# Tuning a nanobody against a FeoA-like protein

The starting design is a 117-residue nanobody set against a ferrous iron transporter FeoA-like domain-containing protein from Loigolactobacillus.

Target: MFLFKQTPSETFYIHDLTALDEKTQHRLRDLGLTLGKKVKIIRRYPFNGPIIITFDQQRVGLRRQLVAQLKGGTL

Starting nanobody: QLQLVESGGGLVQAGGSMRLSCAASGSISSKLQGWHRQAPGKQRELVAAIRGGLTAYDDSVKGRFTISRDNTKNTVYLQMNSLKVEDTAVYYCARIFEYDDFVDQYWGQGTQVTVSS

Computed backbone of the complex, before any changes:
Amino acid sequence: MFLFKQTPSETFYIHDLTALDEKTQHRLRDLGLTLGKKVKIIRRYPFNGPIIITFDQQRVGLRRQLVAQLKGGTL
Amino acid sequence: QLQLVESGGGLVQAGGSMRLSCAASGSISSKLQGWHRQAPGKQRELVAAIRGGLTAYDDSVKGRFTISRDNTKNTVYLQMNSLKVEDTAVYYCARIFEYDDFVDQYWGQGTQVTVSS
């Protein structure tokens, strides 16, 4: 599915970091993306492309499957 | 260092056409590129994207806008036809770089497109 429209109400809390390798966990921690952080999805690129999230006035692009893991399993 | 420069914007009458260009300086290649626009008081939104041979468009521009790429000039284009007043916005090109589980977005400075009735 190719989704261009931003969904302004889509937010979630960082849920599960234990399945991620330590390099990824360290990078997420350095960005402030820790357990319980509230984040908002502001863009989904087409072609199974990345997702852009915003939190604390920052924007971070993540692979779609990493976002699914952070949400707790579904996109 | 990657720099993106948009050009081709300006004033155009409704029903008219305009082509935007996004030239990149630097040696970083990107598989995913797009055009976004930001109208006054609104958030920046994706209008068109290109990845390899695949293109995708927002429903509001489908059939009127065409994104294309010239790899030899490292330039991405947005051909805009049948322009409407609602298309008035600052248009930004973007290149999306993916590495591991993370992504960087690079933006140009933007070019104003104003569609008059």
């Amino acid at each position: 599915m190719f989704l261009f429209k931003q969904t302004p109400s889509e937010t979630f809390y960082i849920h599960d970091l234990t399945a991620l390798d330590e390099k990824t966990q360290h990078r997420l921690r350095d960005l402030g993306l820790t357990l319980g952080k509230k984040v908002k999805i502001i863009r989904r690129y087409p072609f199974n492309g990345p997702i852009i999230i915003t939190f604390d006035q920052q924007r971070v692009g993540l692979r779609r499957q990493l976002v699914a893991q952070l949400k707790g399993g579904t996109l | 260092q990657l720099q993106l420069v948009e050009s081709g914007g300006g004033l155009v009458q409704a029903g008219g056409s305009m082509r935007l260009s996004c030239a990149a300086s630097g040696s970083i290649s990107s598989k995913l590129q797009g055009w976004h626009r930001q109208a006054p008081g609104k958030q920046r939104e994706l209008v068109a994207a290109i990845r390899g041979g695949l293109t995708a468009y927002d429903d509001s521009v489908k059939g009127r806008f065409t994104i294309s790429r010239d790899n030899t000039k490292n330039t991405v284009y947005l051909q805009m036809n049948s322009l409407k007043v609602e298309d008035t916005a600052v248009y930004y090109c973007a290149r999306i770089f993916e590495y591991d589980d993370f992504v960087d977005q690079y933006w140009g400075q933007g070019t104003q497109v104003t569609v008059s009735s």

All structures and binding changes here are computed, and none has been checked by experiment. Numbering runs sequentially along each chain, without an antibody scheme.

In CDR3, F102 sits among target R27, L28, L31 and L62, while D101 and V103 form backbone hydrogen bonds with target R63 and G61. CDR2 covers target F4, P46 and F47. Binder H36 and Q105 both hydrogen-bond to target R43 and Y45.

## 1. E98S

When you put E98S into the binder, predicted affinity holds. The CDR3 glutamate rests on target P50, whereas serine only grazes target R63, and binder R51 gains a hydrogen bond to the target F47 backbone. The glutamate looks dispensable, but the starting design remains the current lead.

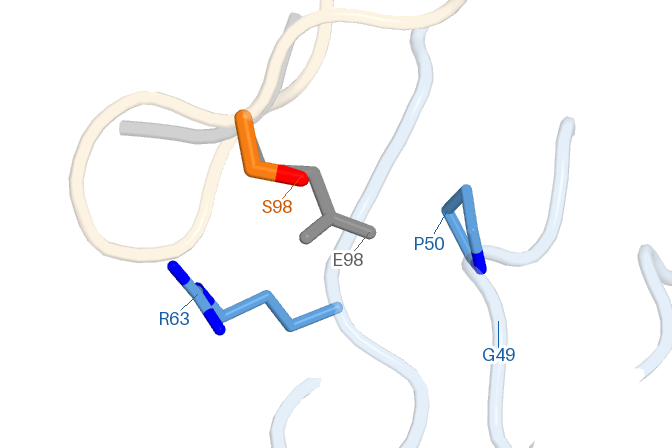
E98S near target G49, P50 and R63, with the old side chain gray, the new one orange and target residues blue. Here and below, any dashes link polar atoms that lie close in one sampled model; the text counts only contacts that most of the models share.

## 2. L32D/L54Y/F102N

L32D/L54Y/F102N yields a binder expected to grip far less firmly than the current lead. Originally, L32 touches target Y45 and P50, L54 touches target F47, and F102 meets the target's leucine cluster. The mutant cannot be placed reliably. Making two hydrophobic contacts polar is a plausible cause, though no single mutation can be blamed.

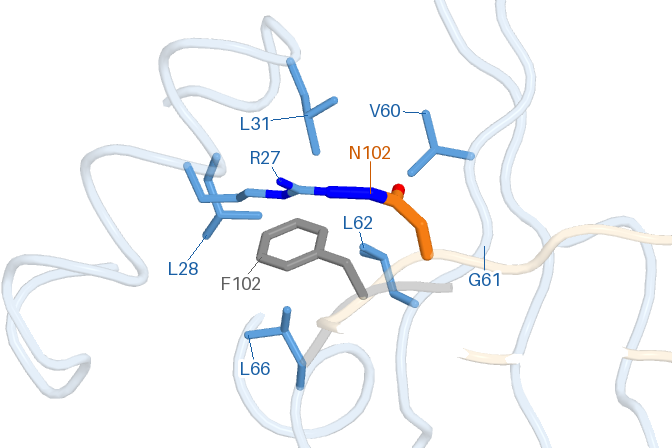
F102N with target R27, L28, L31 and L62.

## 3. F102D

Modelled with the target, F102D appears to be a weaker binder. There is no dependable pose for the aspartate, but this mutant does isolate position 102. Target L28, L31 and L62 probably suit an aromatic ring better than a charge that is costly to pull out of water, even with target R27 nearby.

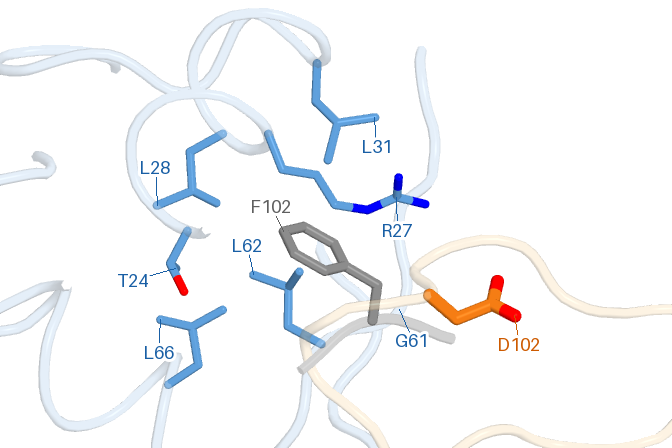
F102D beside target R27, L28, L31 and L62.

## 4. T55W/D101W/F102Q

The binder with T55W/D101W/F102Q is predicted to underperform the current lead. Beforehand, T55 just brushes target F47 and D101 lies against target L66; afterwards, the placement is uncertain. Losing the F102 ring may contribute, but its effect cannot be separated from those of the two bulky tryptophans.

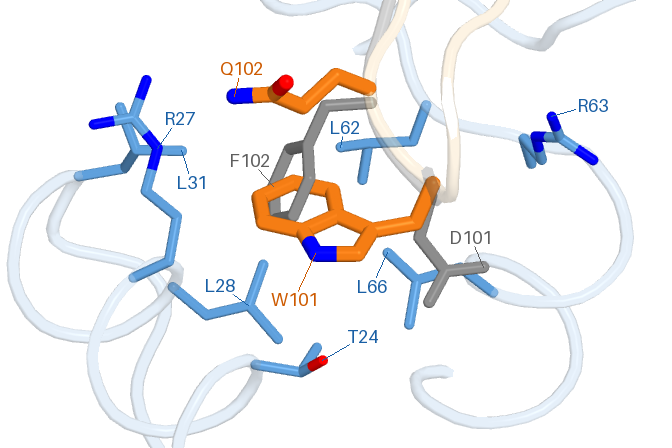
D101W/F102Q with target L28, L31, R63 and L66.

## 5. L32Y/F102Y/Q105L

With L32Y/F102Y/Q105L, computed affinity falls sharply, and no trustworthy pose emerges. Leucine cannot reproduce Q105's hydrogen bonds to target R43 and Y45, Y102 would bring a hydroxyl toward the target's leucines, and Y32 adds bulk. Any of these could matter.

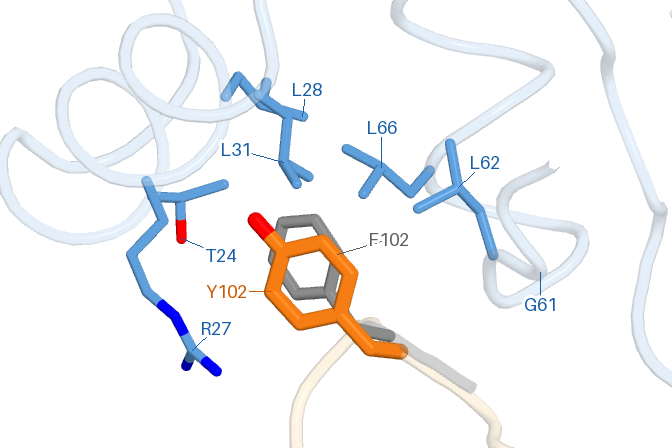
F102Y near target R27, L28, L31 and L62.

## 6. V103L

V103L gives a much looser predicted grip than the current lead. Valine fits against target P50, G61 and L62 while its backbone pairs with that glycine. The leucine mutant has no reliable pose, so crowding is only an inference: a longer side chain may push the paired backbones apart.

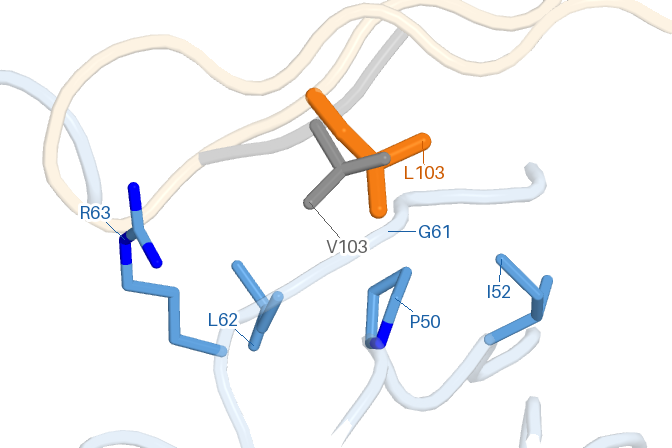
V103L alongside target P50, G61 and L62.

## 7. R51K/L54R/D101N

The R51K/L54R/D101N mutant looks like a stronger binder in the model. K51 and R54 keep their contacts with target F47, and R54 also reaches target F2. N101 retains the backbone bond to target R63 and adds hydrogen bonds to target T24 and R63. Elsewhere, binder D100 gains a salt bridge with target K23, while binder H36 loses its hydrogen bond to target R43.

An amide can both donate and accept hydrogen bonds, which may suit this polar spot, but the credit belongs to the set. All three mutations carry forward into the current lead.

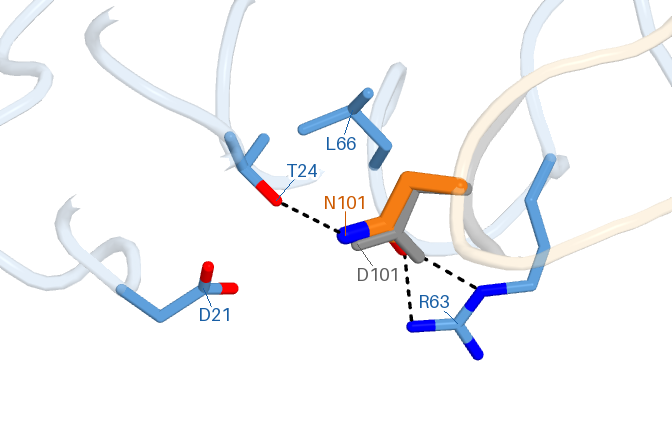
D101N with target D21, T24, R63 and L66.

## 8. I50Q/I96M/F102Q

The binder with I50Q/I96M/F102Q is predicted to trail the current lead badly. In the lead, binder I50 skims target F47 and I96 rests on target Y45; the mutant's contacts cannot be assigned with confidence. A polar residue at 102 is again a suspect, though both isoleucine replacements could also disturb packing.

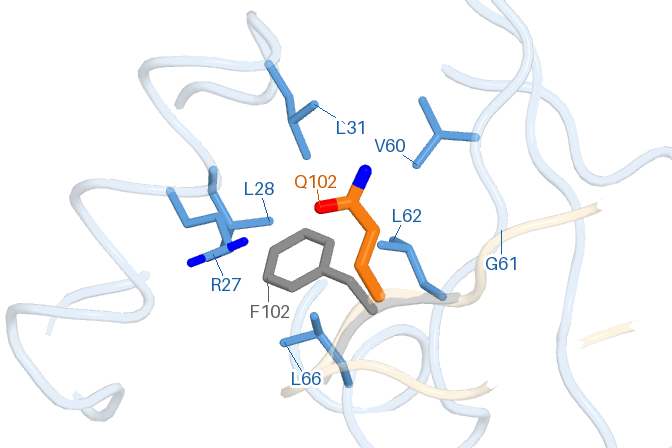
F102Q among target R27, L28, L31 and L62.

## 9. T55I

Introduce T55I and predicted affinity stays about level. Both residues make a backbone hydrogen bond with target F2, which probably explains why the side chain matters little. Binder L46 picks up target P46 without evident benefit, and the mutation is not kept.

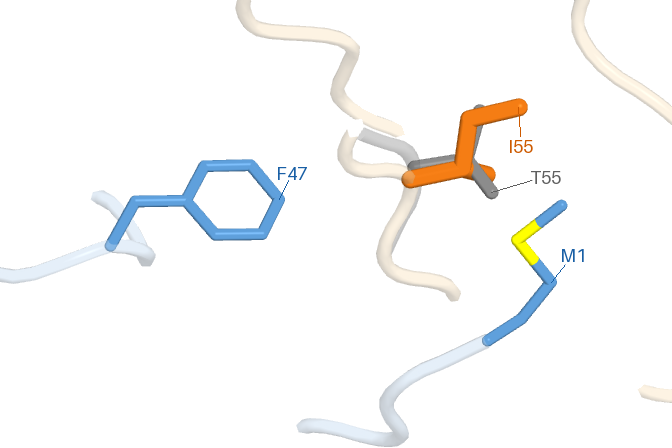
T55I near target M1 and F47.

## 10. N101P

N101P produces a binder expected to hold on far less firmly. Proline keeps the backbone bond to target R63 and the contact with target L66, but loses the amide's hydrogen bonds to target T24 and R63. Farther away, binder E45 and L46 let go of target Q6, and T55 of target F2. The rigid ring may shift how the whole nanobody sits.

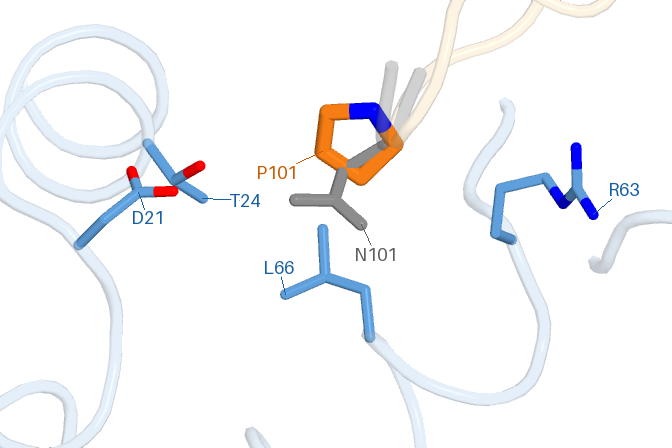
N101P beside target T24, R63 and L66.

## 11. L32I

In the modelled complex, L32I seems to bind about as well as the current lead. This CDR1 residue keeps target Y45 and F47 but loses P50, and binder N101 no longer nestles against target T24. Either hydrophobic shape apparently serves, and leucine stays.

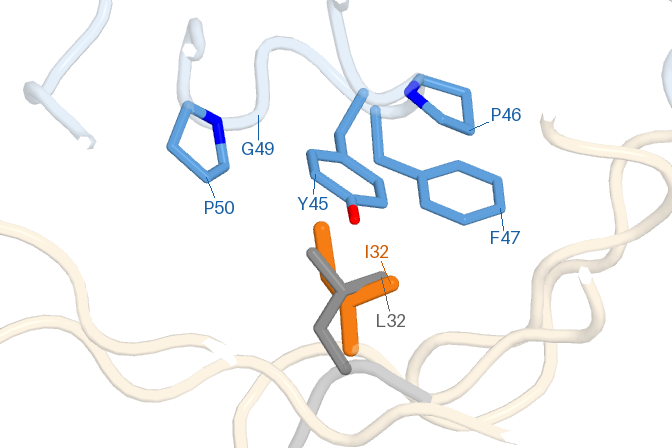
L32I with target Y45, F47 and P50.

## 12. D100G

The binder with D100G is predicted to outbind the current lead. It gives up the salt bridge to target K23, and glycine only brushes target R63, so the contacts do not explain the gain. Glycine's backbone freedom might let CDR3 settle more comfortably. D100G carries forward.

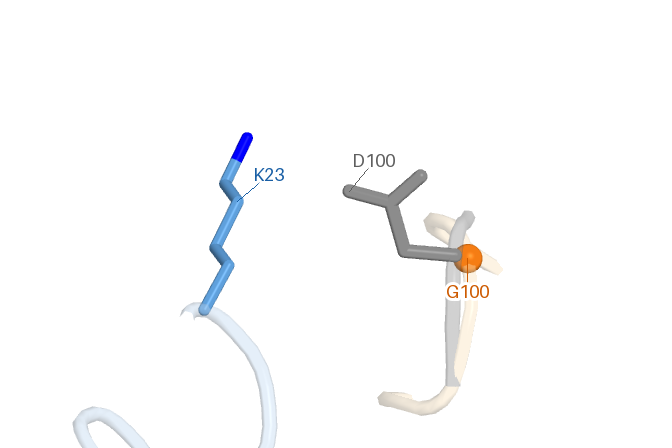
D100G next to target K23.

## 13. A56L

When you add A56L, predicted affinity drops. Alanine in CDR2 tucks against target F4, P46 and F47, whereas leucine loses P46. Binder L32 also loses target P50, and binder E45 and L46 lose target Q6. The larger side chain probably wedges a close-fitting surface apart.

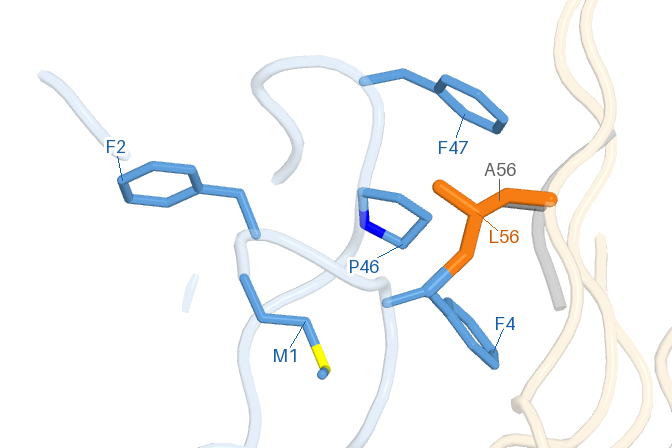
A56L among target F4, P46 and F47.

## 14. Y57W

Y57W yields about the same computed grip as the current lead. Tyrosine touches target M1 and pairs its backbone with target F4. Tryptophan adds target L3 and a backbone bond to target F2, but binder L32 loses target F47 and binder E45 loses target Q6. These changes may cancel out, and tyrosine stays.

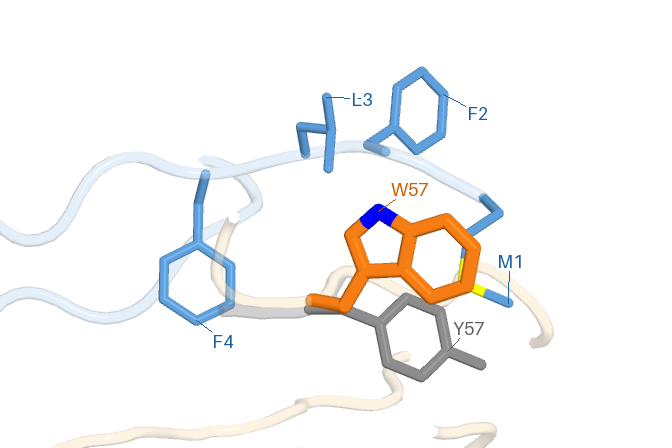
Y57W alongside target M1, F2, L3 and F4.

## 15. V103A

Modelled in complex, V103A appears to be a stronger binder. Alanine gives up target L62 but keeps target P50 and G61, including the backbone bond, and binder Y99 gains a hydrogen bond to target R27. Together with V103L, this suggests a tight space where less bulk lets the loop seat better. V103A joins the current lead.

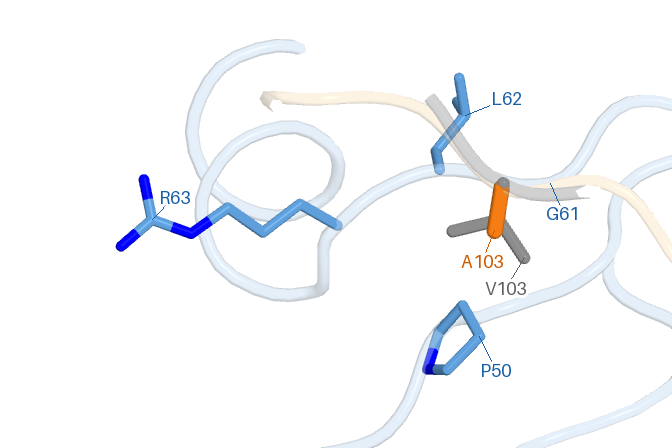
V103A with target P50, G61 and L62.

## 16. T55F

The binder with T55F is expected to roughly match the current lead. Here threonine only grazes target F47, while phenylalanine makes a backbone bond with target F2, and binder K51 gains a hydrogen bond to the target F47 backbone. The ring itself finds no packing partner, and the mutation is not retained.

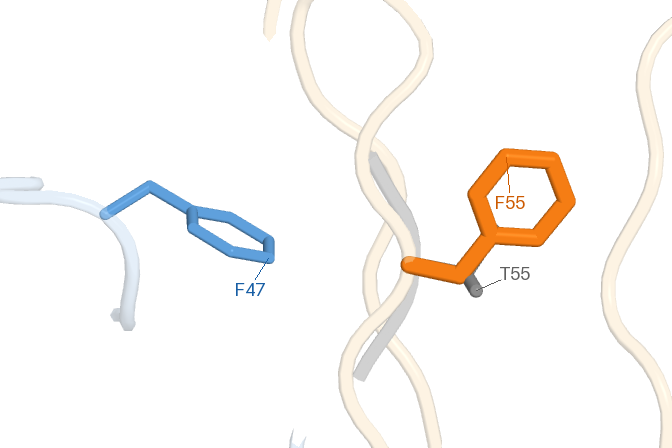
T55F near target F47.

## 17. I96V/Y99Q/F102V

Put in I96V/Y99Q/F102V and predicted affinity falls steeply. V96 still touches target Y45 and P50, but Q99 loses the hydrogen bond to target R27. V102 reaches only target R27 and L31, abandoning T24, L28 and L62. Binder L32 and N101 also lose packing against target P50 and T24, respectively. An underfilled hydrophobic site is a likely contributor, though it is not isolated here.

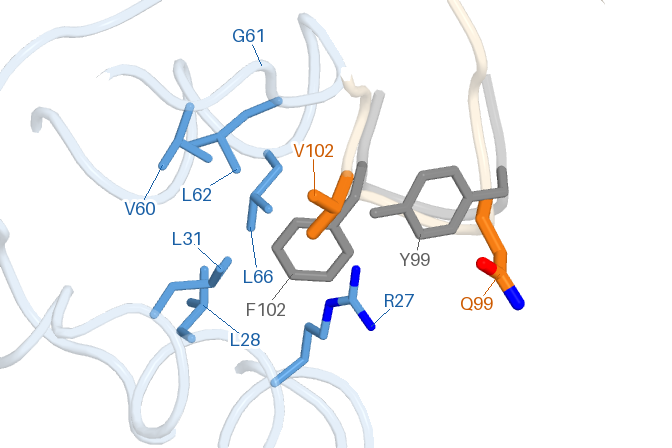
Y99Q/F102V with target R27, L28, L31 and L62.

## What this target wants from a binder

The best design carries R51K/L54R/D100G/D101N/V103A. It is predicted to bind far better than the start, with a confidently modelled interface.

Final nanobody: QLQLVESGGGLVQAGGSMRLSCAASGSISSKLQGWHRQAPGKQRELVAAIKGGRTAYDDSVKGRFTISRDNTKNTVYLQMNSLKVEDTAVYYCARIFEYGNFADQYWGQGTQVTVSS

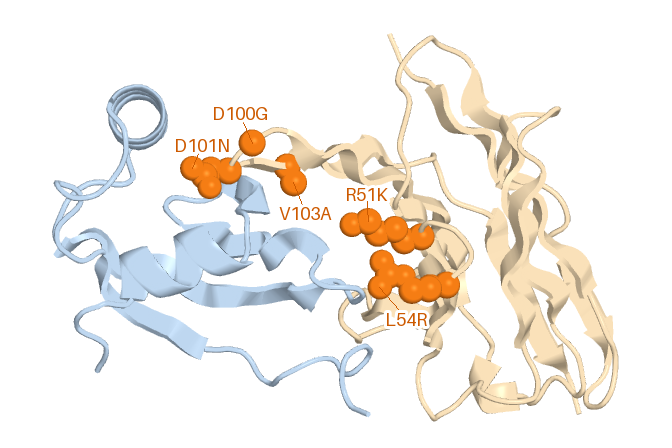
The whole final complex, with the target pale blue, the binder pale orange and side chains that differ from the start as orange spheres.

The predictions favor a CDR3 that sets phenylalanine at 102 against target L28, L31 and L62 and pairs its backbone with target G61 and R63. Around that ring they favor alanine at 103, glycine at 100 and a hydrogen-bonding asparagine at 101, although asparagine's advantage over aspartate is seen only together with K51 and R54.

Across the rest of the interface, they favor a small residue at 56 against target F4, P46 and F47, and accept leucine or isoleucine at 32. Binder H36 and Q105 supply hydrogen bonds to target Y45, though neither is tested alone. The substitutions tried at 55, 57 and 98 make little predicted difference on their own.

The changes to avoid are leucine's extra bulk at 56 or 103, proline at 101, and loss of F102: every mutant lacking that phenylalanine is predicted to bind more weakly, although only F102D isolates the position.